Reading a minibinder interface on an archaeal nucleotide hydrolase

The surface this binder covers is a stretch of beta sheet rich in aromatic and aliphatic side chains, bordered by an acidic loop and the start of a helix. It belongs to an archaeal oxidized purine nucleoside triphosphate hydrolase, and the 73-residue minibinder meets it with its second and third helices and the loop between them.

Target sequence: MIQKAEVQTLLYLLKQNEVLLIEKKRGLGKGFFNGVGGKVHENESIEEAIIRECIEEIKVLPKNIEWKALLEFINKTNKGNEFFYVHVFTCKEWEGIPEETEEAKPFWFKITEIPFDKMWEDDKYWLPHVLEGKKLFASFEFRDWKLEKGKVFFIGEINELGNKRVQKCRNSKAFSL

Starting binder: RSEFLEKLIELANFDYENREKVYELIEELIEAMAKTPFSVSHQRLFVRAIFDFISNGGKIDREEFKEIIKLAR

The structures and effects described here come from a computer model rather than from measurement, and real binding may differ. Each candidate is made from, and compared with, the best design so far, called the parent.

1. Problem: Binder F51, on the third helix, rests against target L70, L71, E72, Y85, F137 and A138. What does F51->L do? Solution: It is predicted to diminish binding greatly. Leucine reaches only target E72 and F137, probably because it lacks the broad, flat ring needed to span this patch. The starting design remains the parent.

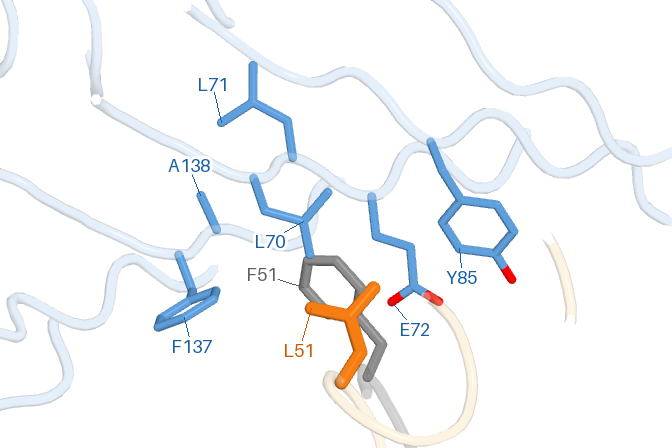
F51->L among target L70, E72, Y85 and F137, with the old side chain gray, the new one orange and target residues blue. In every panel, a dashed line is a polar contact in that particular model; the text goes by what most predictions agree on, which may be fewer bonds.

2. Problem: Binder R19, on the second helix, has no lasting contact with the target. Does reversing its charge with R19->E matter? Solution: Predicted binding is essentially unchanged, and R19 stays. The glutamate does form a salt bridge with target R170, but an exposed charge pair at the rim may gain little over contact with water.

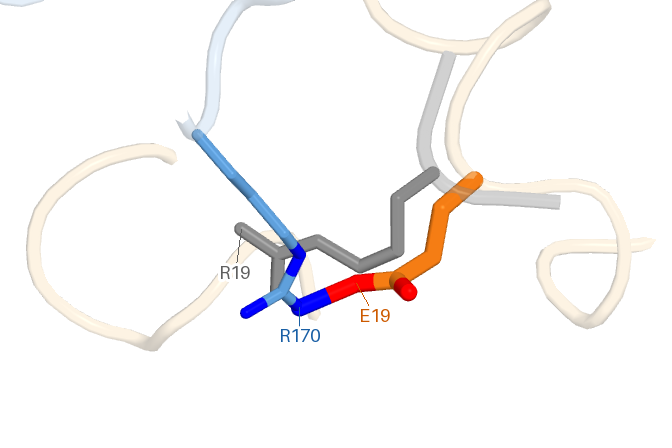
R19->E beside target R170.

3. Problem: On the second helix, binder E20 grazes target V166 and K168, while binder E31 forms a salt bridge with target K135. How does E20->L + E31->F fare? Solution: This candidate is a poorer predicted binder and is dropped. The leucine lies against target R165, but the phenylalanine finds no stable partner. Trading a charge pair for an unused hydrophobic ring may be the cost, though either mutation could be responsible.

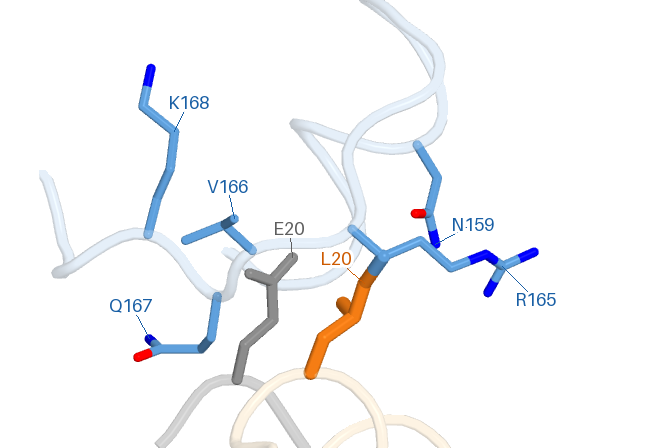
E20->L near target R165, V166 and K168.

4. Problem: Return to binder F51 and its patch around target L70, Y85 and F137. What follows from the small, polar substitution F51->S? Solution: The result is a much poorer predicted binder, which the model cannot place reliably on the target. Serine presumably leaves the hydrophobic patch uncovered, extending the lesson of leucine. The parent keeps F51.

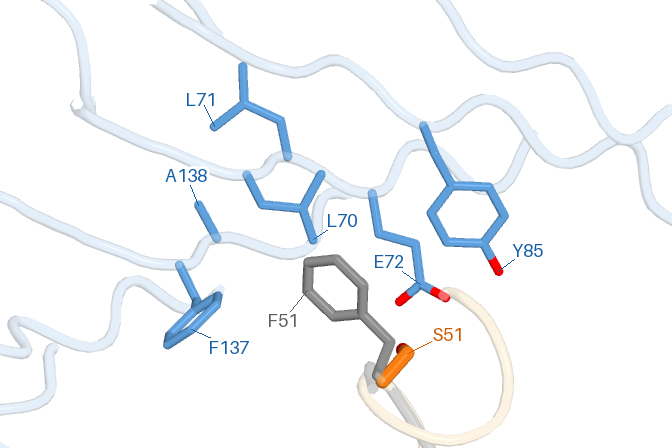
F51->S, overlaid on the parent's pose, with target L70, Y85 and F137.

5. Problem: Binder A34, near the end of the second helix, touches target I46 and makes backbone hydrogen bonds with target I46 and E47. What happens with A34->V? Solution: Predicted binding holds about level, so alanine stays. Valine preserves the backbone bonds and reaches target H87 and F89, while binder E27 loses touch with target W67. There seems to be room for a little more bulk, but no net reward.

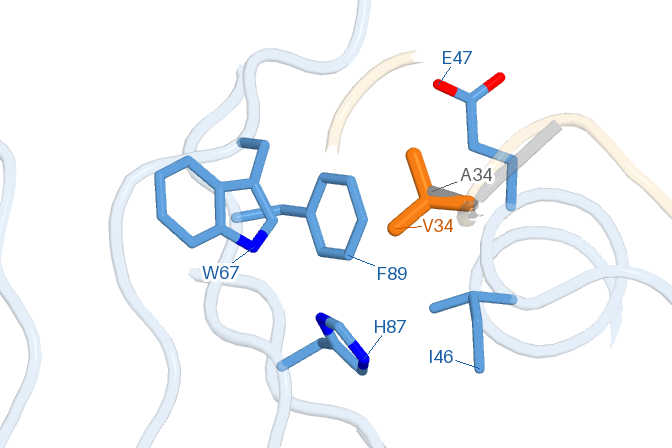
A34->V with target I46, E47, H87 and F89.

6. Problem: Binder E27, midway along the second helix, leans on target W67 and pairs with target K135. Does E27->D, with the same charge and one less methylene, change anything? Solution: The mutation is predicted to diminish binding and is discarded. Aspartate pairs with target R165 instead, giving up both original partners. Reach evidently matters here as well as charge.

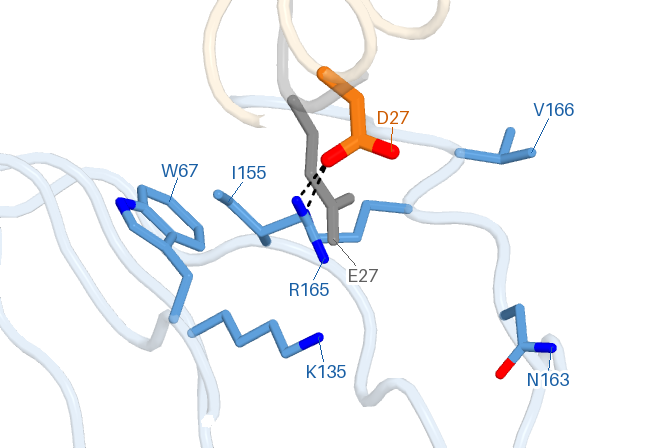
E27->D with target W67, K135 and R165.

7. Problem: Binder A34 bonds to the backbone of target I46 and E47, and binder S39, in the loop, only brushes target E42 and N43. What is the effect of A34->P + S39->D? Solution: Together they are predicted to diminish binding sharply, and neither is kept. The binder shifts, losing the backbone bond to target I46 and both salt bridges to target K135. Proline touches target F89, while aspartate holds no contact. Proline may distort the helix end, and aspartate may be repelled by the acidic target loop; the pair does not separate these causes.

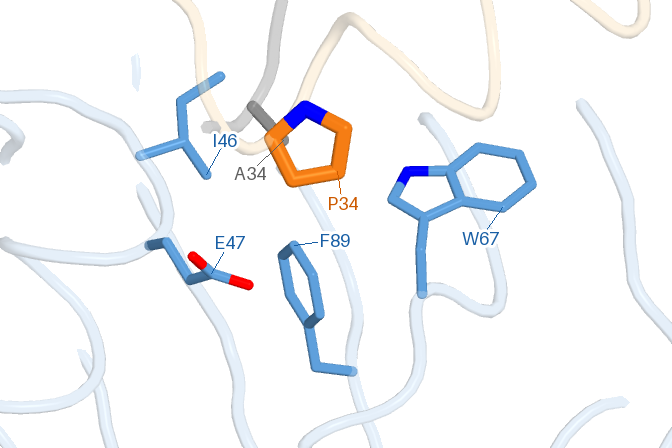
A34->P with target I46, E47 and F89.

8. Problem: Binder V47, one helical turn from F51, sits against target L70 and Y85. How does the longer side chain of V47->M fare? Solution: It gives a poorer predicted binder, so the parent stands. Methionine extends to target E72 and F137, but the binder moves, and links to target W67 and N43 disappear, as does the salt bridge from binder E31. The extra bulk probably pushes the rest of the interface out of register.

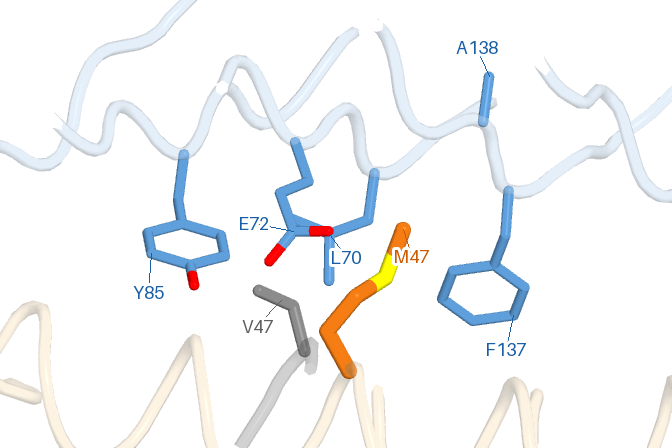
V47->M with target L70, E72, Y85 and F137, the parent overlaid on the new pose.

9. Problem: Binder P37, in the loop, lies on target E44 and S45, and binder V47 lies on target L70 and Y85. What comes of P37->K + V47->S? Solution: This is a better predicted binder, and it becomes the parent. Lysine forms a salt bridge with target E48, while serine keeps touching target Y85 and hydrogen bonds to target H87. Binder A34 gains a bond to target S45, although others are lost, including that between binder E31 and target K135. A positive charge plausibly suits the acidic edge, and a small hydroxyl suits the histidine, but neither mutation can claim the credit alone.

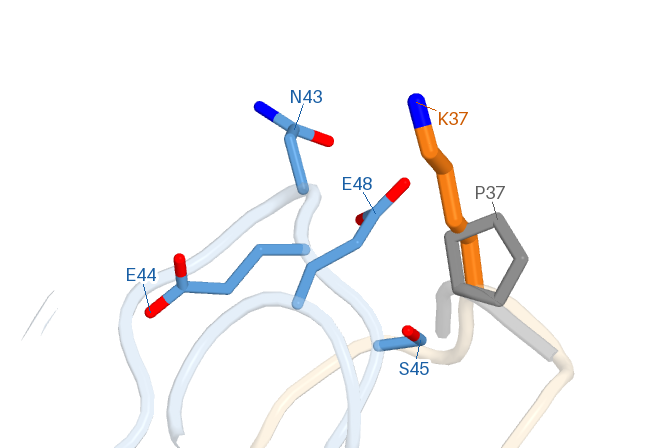
P37->K with target E44, S45 and E48.

10. Problem: On the third helix, binder R48 touches target Y85, and binder F51 spreads from target L70 and Y85 to F137 and S139. What does R48->Q + F51->Y do? Solution: The candidate is a comparable predicted binder and is not adopted. Glutamine retains target Y85. Tyrosine lets go of target L70, L71 and Y85 but still covers E72, F137, A138 and S139. Set beside leucine and serine, this suggests that the aromatic ring is what counts.

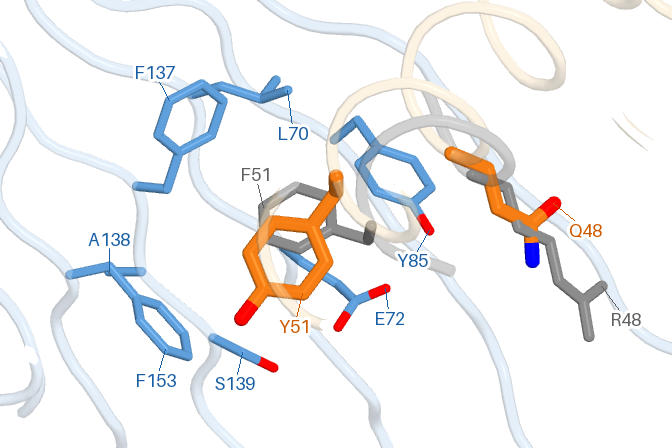
R48->Q + F51->Y with target E72, Y85, F137 and S139.

11. Problem: Binder I26, on the second helix, and I54, on the third, both meet target F137, and I54 also meets target F153. What happens when I26->T + I54->S makes both polar? Solution: Predicted binding hardly moves, and the parent is retained. Both new residues still touch target F137, though serine falls short of F153. These positions seem to border the hydrophobic patch without anchoring it.

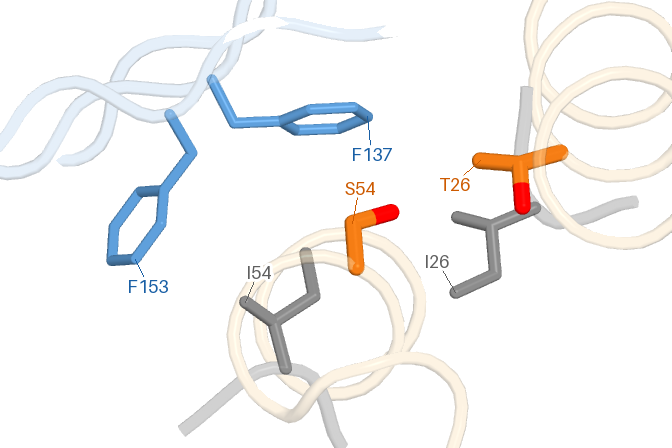
I26->T + I54->S with target F137 and F153.

12. Problem: Binder E20 just skims target Q167, while binder I30, on the second helix, contacts target W67 and F137. How does E20->Q + I30->T compare? Solution: It is neither a better nor a poorer predicted binder, so it is set aside. Glutamine makes no regular contact. Threonine keeps target W67 and F137 and adds L70, and binder E31 regains target K135, while binder I26 and A34 each give up an interaction. Gains and losses may cancel.

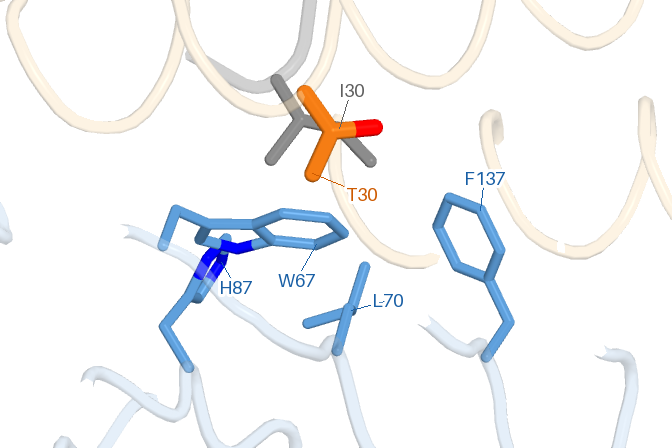
I30->T with target W67, L70 and F137.

13. Problem: Binder I54 lies against the rings of target F137 and F153. What does a charge do here, as in I54->K? Solution: The mutation leaves predicted binding about where it was, and I54 stays. Lysine keeps target F137 and loses F153, as serine did. Its hydrocarbon stem can probably rest on the ring while its charged tip stays in water.

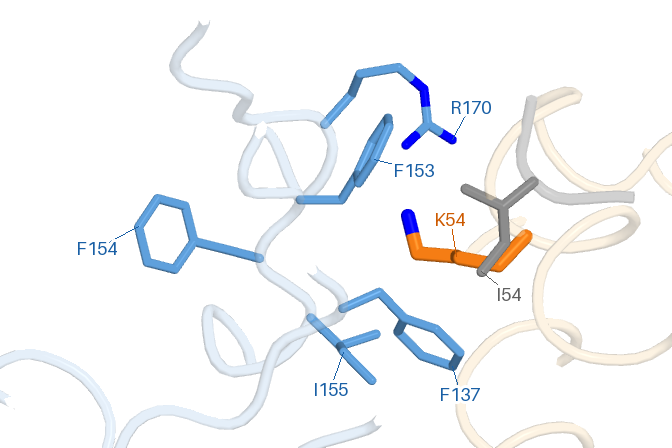
I54->K with target F137 and F153.

14. Problem: Binder M33, on the second helix, lightly contacts target I46 and H87, and binder R48 rests on target Y85. What is the outcome of M33->K + R48->M? Solution: The pair is predicted to diminish binding severely and is rejected. No dependable binding arrangement emerges, so contacts cannot explain the result. Glutamine was tolerated at position 48, which casts some suspicion on a partly buried charge at position 33, but neither mutation is tested alone.

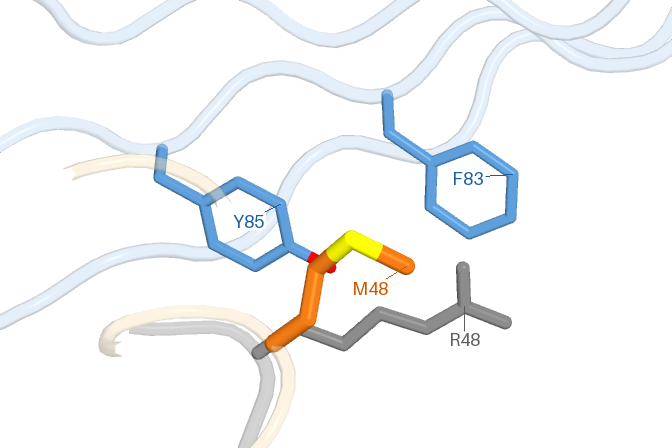
R48->M near target F83 and Y85.

15. Problem: On the third helix, binder Q43 touches target I46 and hydrogen bonds to the backbone of target E44, while binder F51 covers the patch around target F137. What does Q43->L + F51->N bring? Solution: A far poorer predicted binder results, with no trustworthy position on the target, and the parent stands. Losing the ring fits the earlier results at position 51, although leucine's inability to make the glutamine's hydrogen bond may contribute.

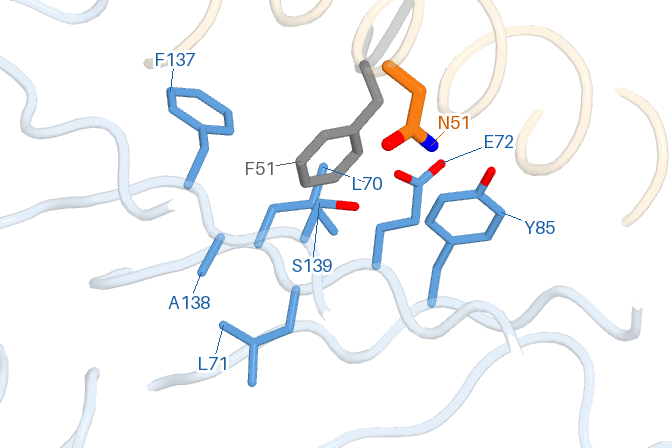
F51->N, overlaid on the parent's pose, with target L70, Y85 and F137.

16. Problem: Binder K35, at the end of the second helix, lies alongside target E47. How does K35->F fare? Solution: It is predicted to diminish binding, so lysine stays. Phenylalanine still touches target E47, but binder A34 loses its bond to target S45 and binder K37 slips off target E44. A neutral ring likely complements this acidic edge less well than a flexible, positive side chain.

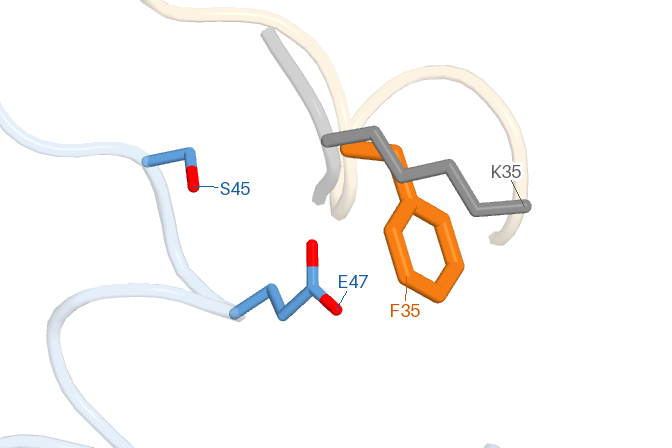
K35->F with target S45 and E47.

17. Problem: Binder I30 sits against target W67 and F137. What does the unbranched side chain of I30->M do? Solution: This mutation is predicted to boost binding, and the candidate becomes the parent. Methionine keeps both rings and adds target L70. Elsewhere, binder Y23 reaches target I155 and binder E31 bonds to the backbone of target W67, though it also nears the like charge of target E47. Threonine touched the same residues without a gain, so the likely advantage is how well a long, flexible, nonpolar chain fills the space.

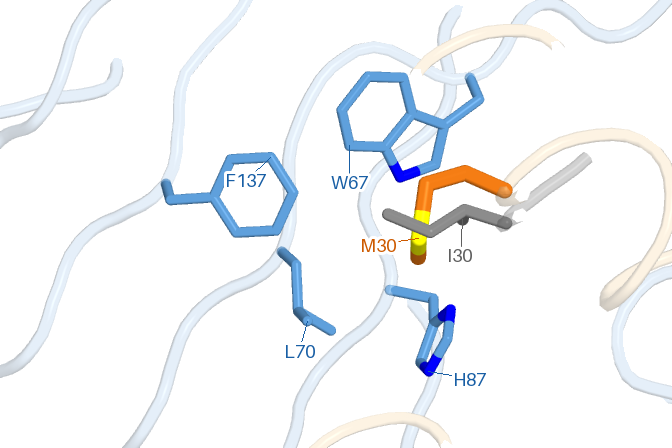
I30->M with target W67, L70 and F137.

18. Problem: Binder F38, in the loop, has only glancing contact with target E44, while binder S47 touches target L70 and Y85 and hydrogen bonds to target H87. What follows from F38->Y + S47->E? Solution: The candidate is a much poorer predicted binder and is dropped. Tyrosine merely grazes target E42. Glutamate keeps the histidine bond and adds target V7, but binder V40 loses target A5 and E6. A larger, charged residue in this snug site is the likelier cause, echoing methionine, though the pair leaves that unproven.

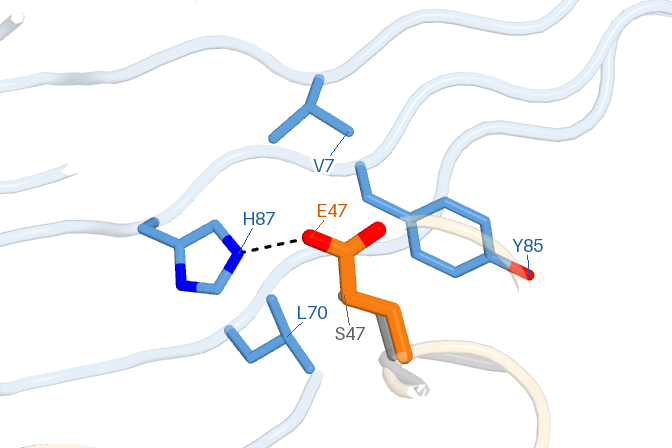
S47->E with target V7, L70, Y85 and H87.

The best design overall is candidate 17, carrying I30->M + P37->K + V47->S. It is a far better predicted binder than the starting design, and its interface is modelled with confidence.

Final binder: RSEFLEKLIELANFDYENREKVYELIEELMEAMAKTKFSVSHQRLFSRAIFDFISNGGKIDREEFKEIIKLAR

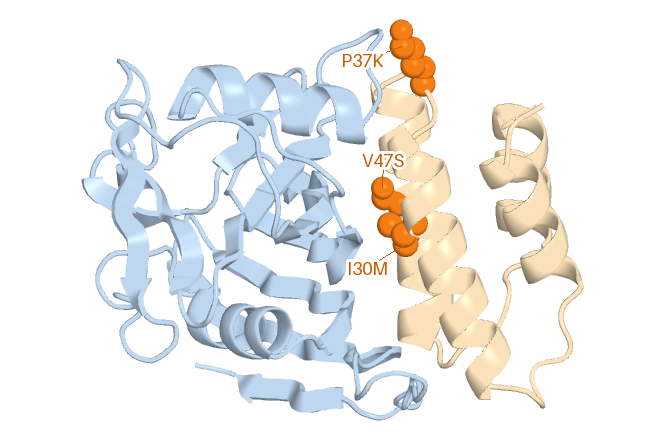
The final complex, with the target pale blue, the binder pale orange and side chains that differ from the start shown as orange spheres.

What does this target want from a binder? The predictions favor an aromatic ring at binder position 51, over target L70, Y85 and F137, and a flexible hydrophobic methionine at position 30, against target W67, L70 and F137. They favor a small residue at position 47, with serine able to bond to target H87, and alanine or valine at position 34, where the binder's backbone meets target I46 and E47. Around this core, they favor lysines at binder positions 35 and 37, facing target E47 and E48, and a glutamate at position 27 long enough to reach target K135. The support for binder K37 and S47 comes from their joint introduction.

Binder positions 19, 26 and 54 appear forgiving. The predictions argue against removing the ring at position 51, enlarging position 47, shortening position 27 or putting phenylalanine at position 35. With less certainty, since they come from paired mutations, they also discourage proline at 34, lysine at 33 and phenylalanine at 31. Throughout, added contacts seem to help only when the rest of the binder stays well seated.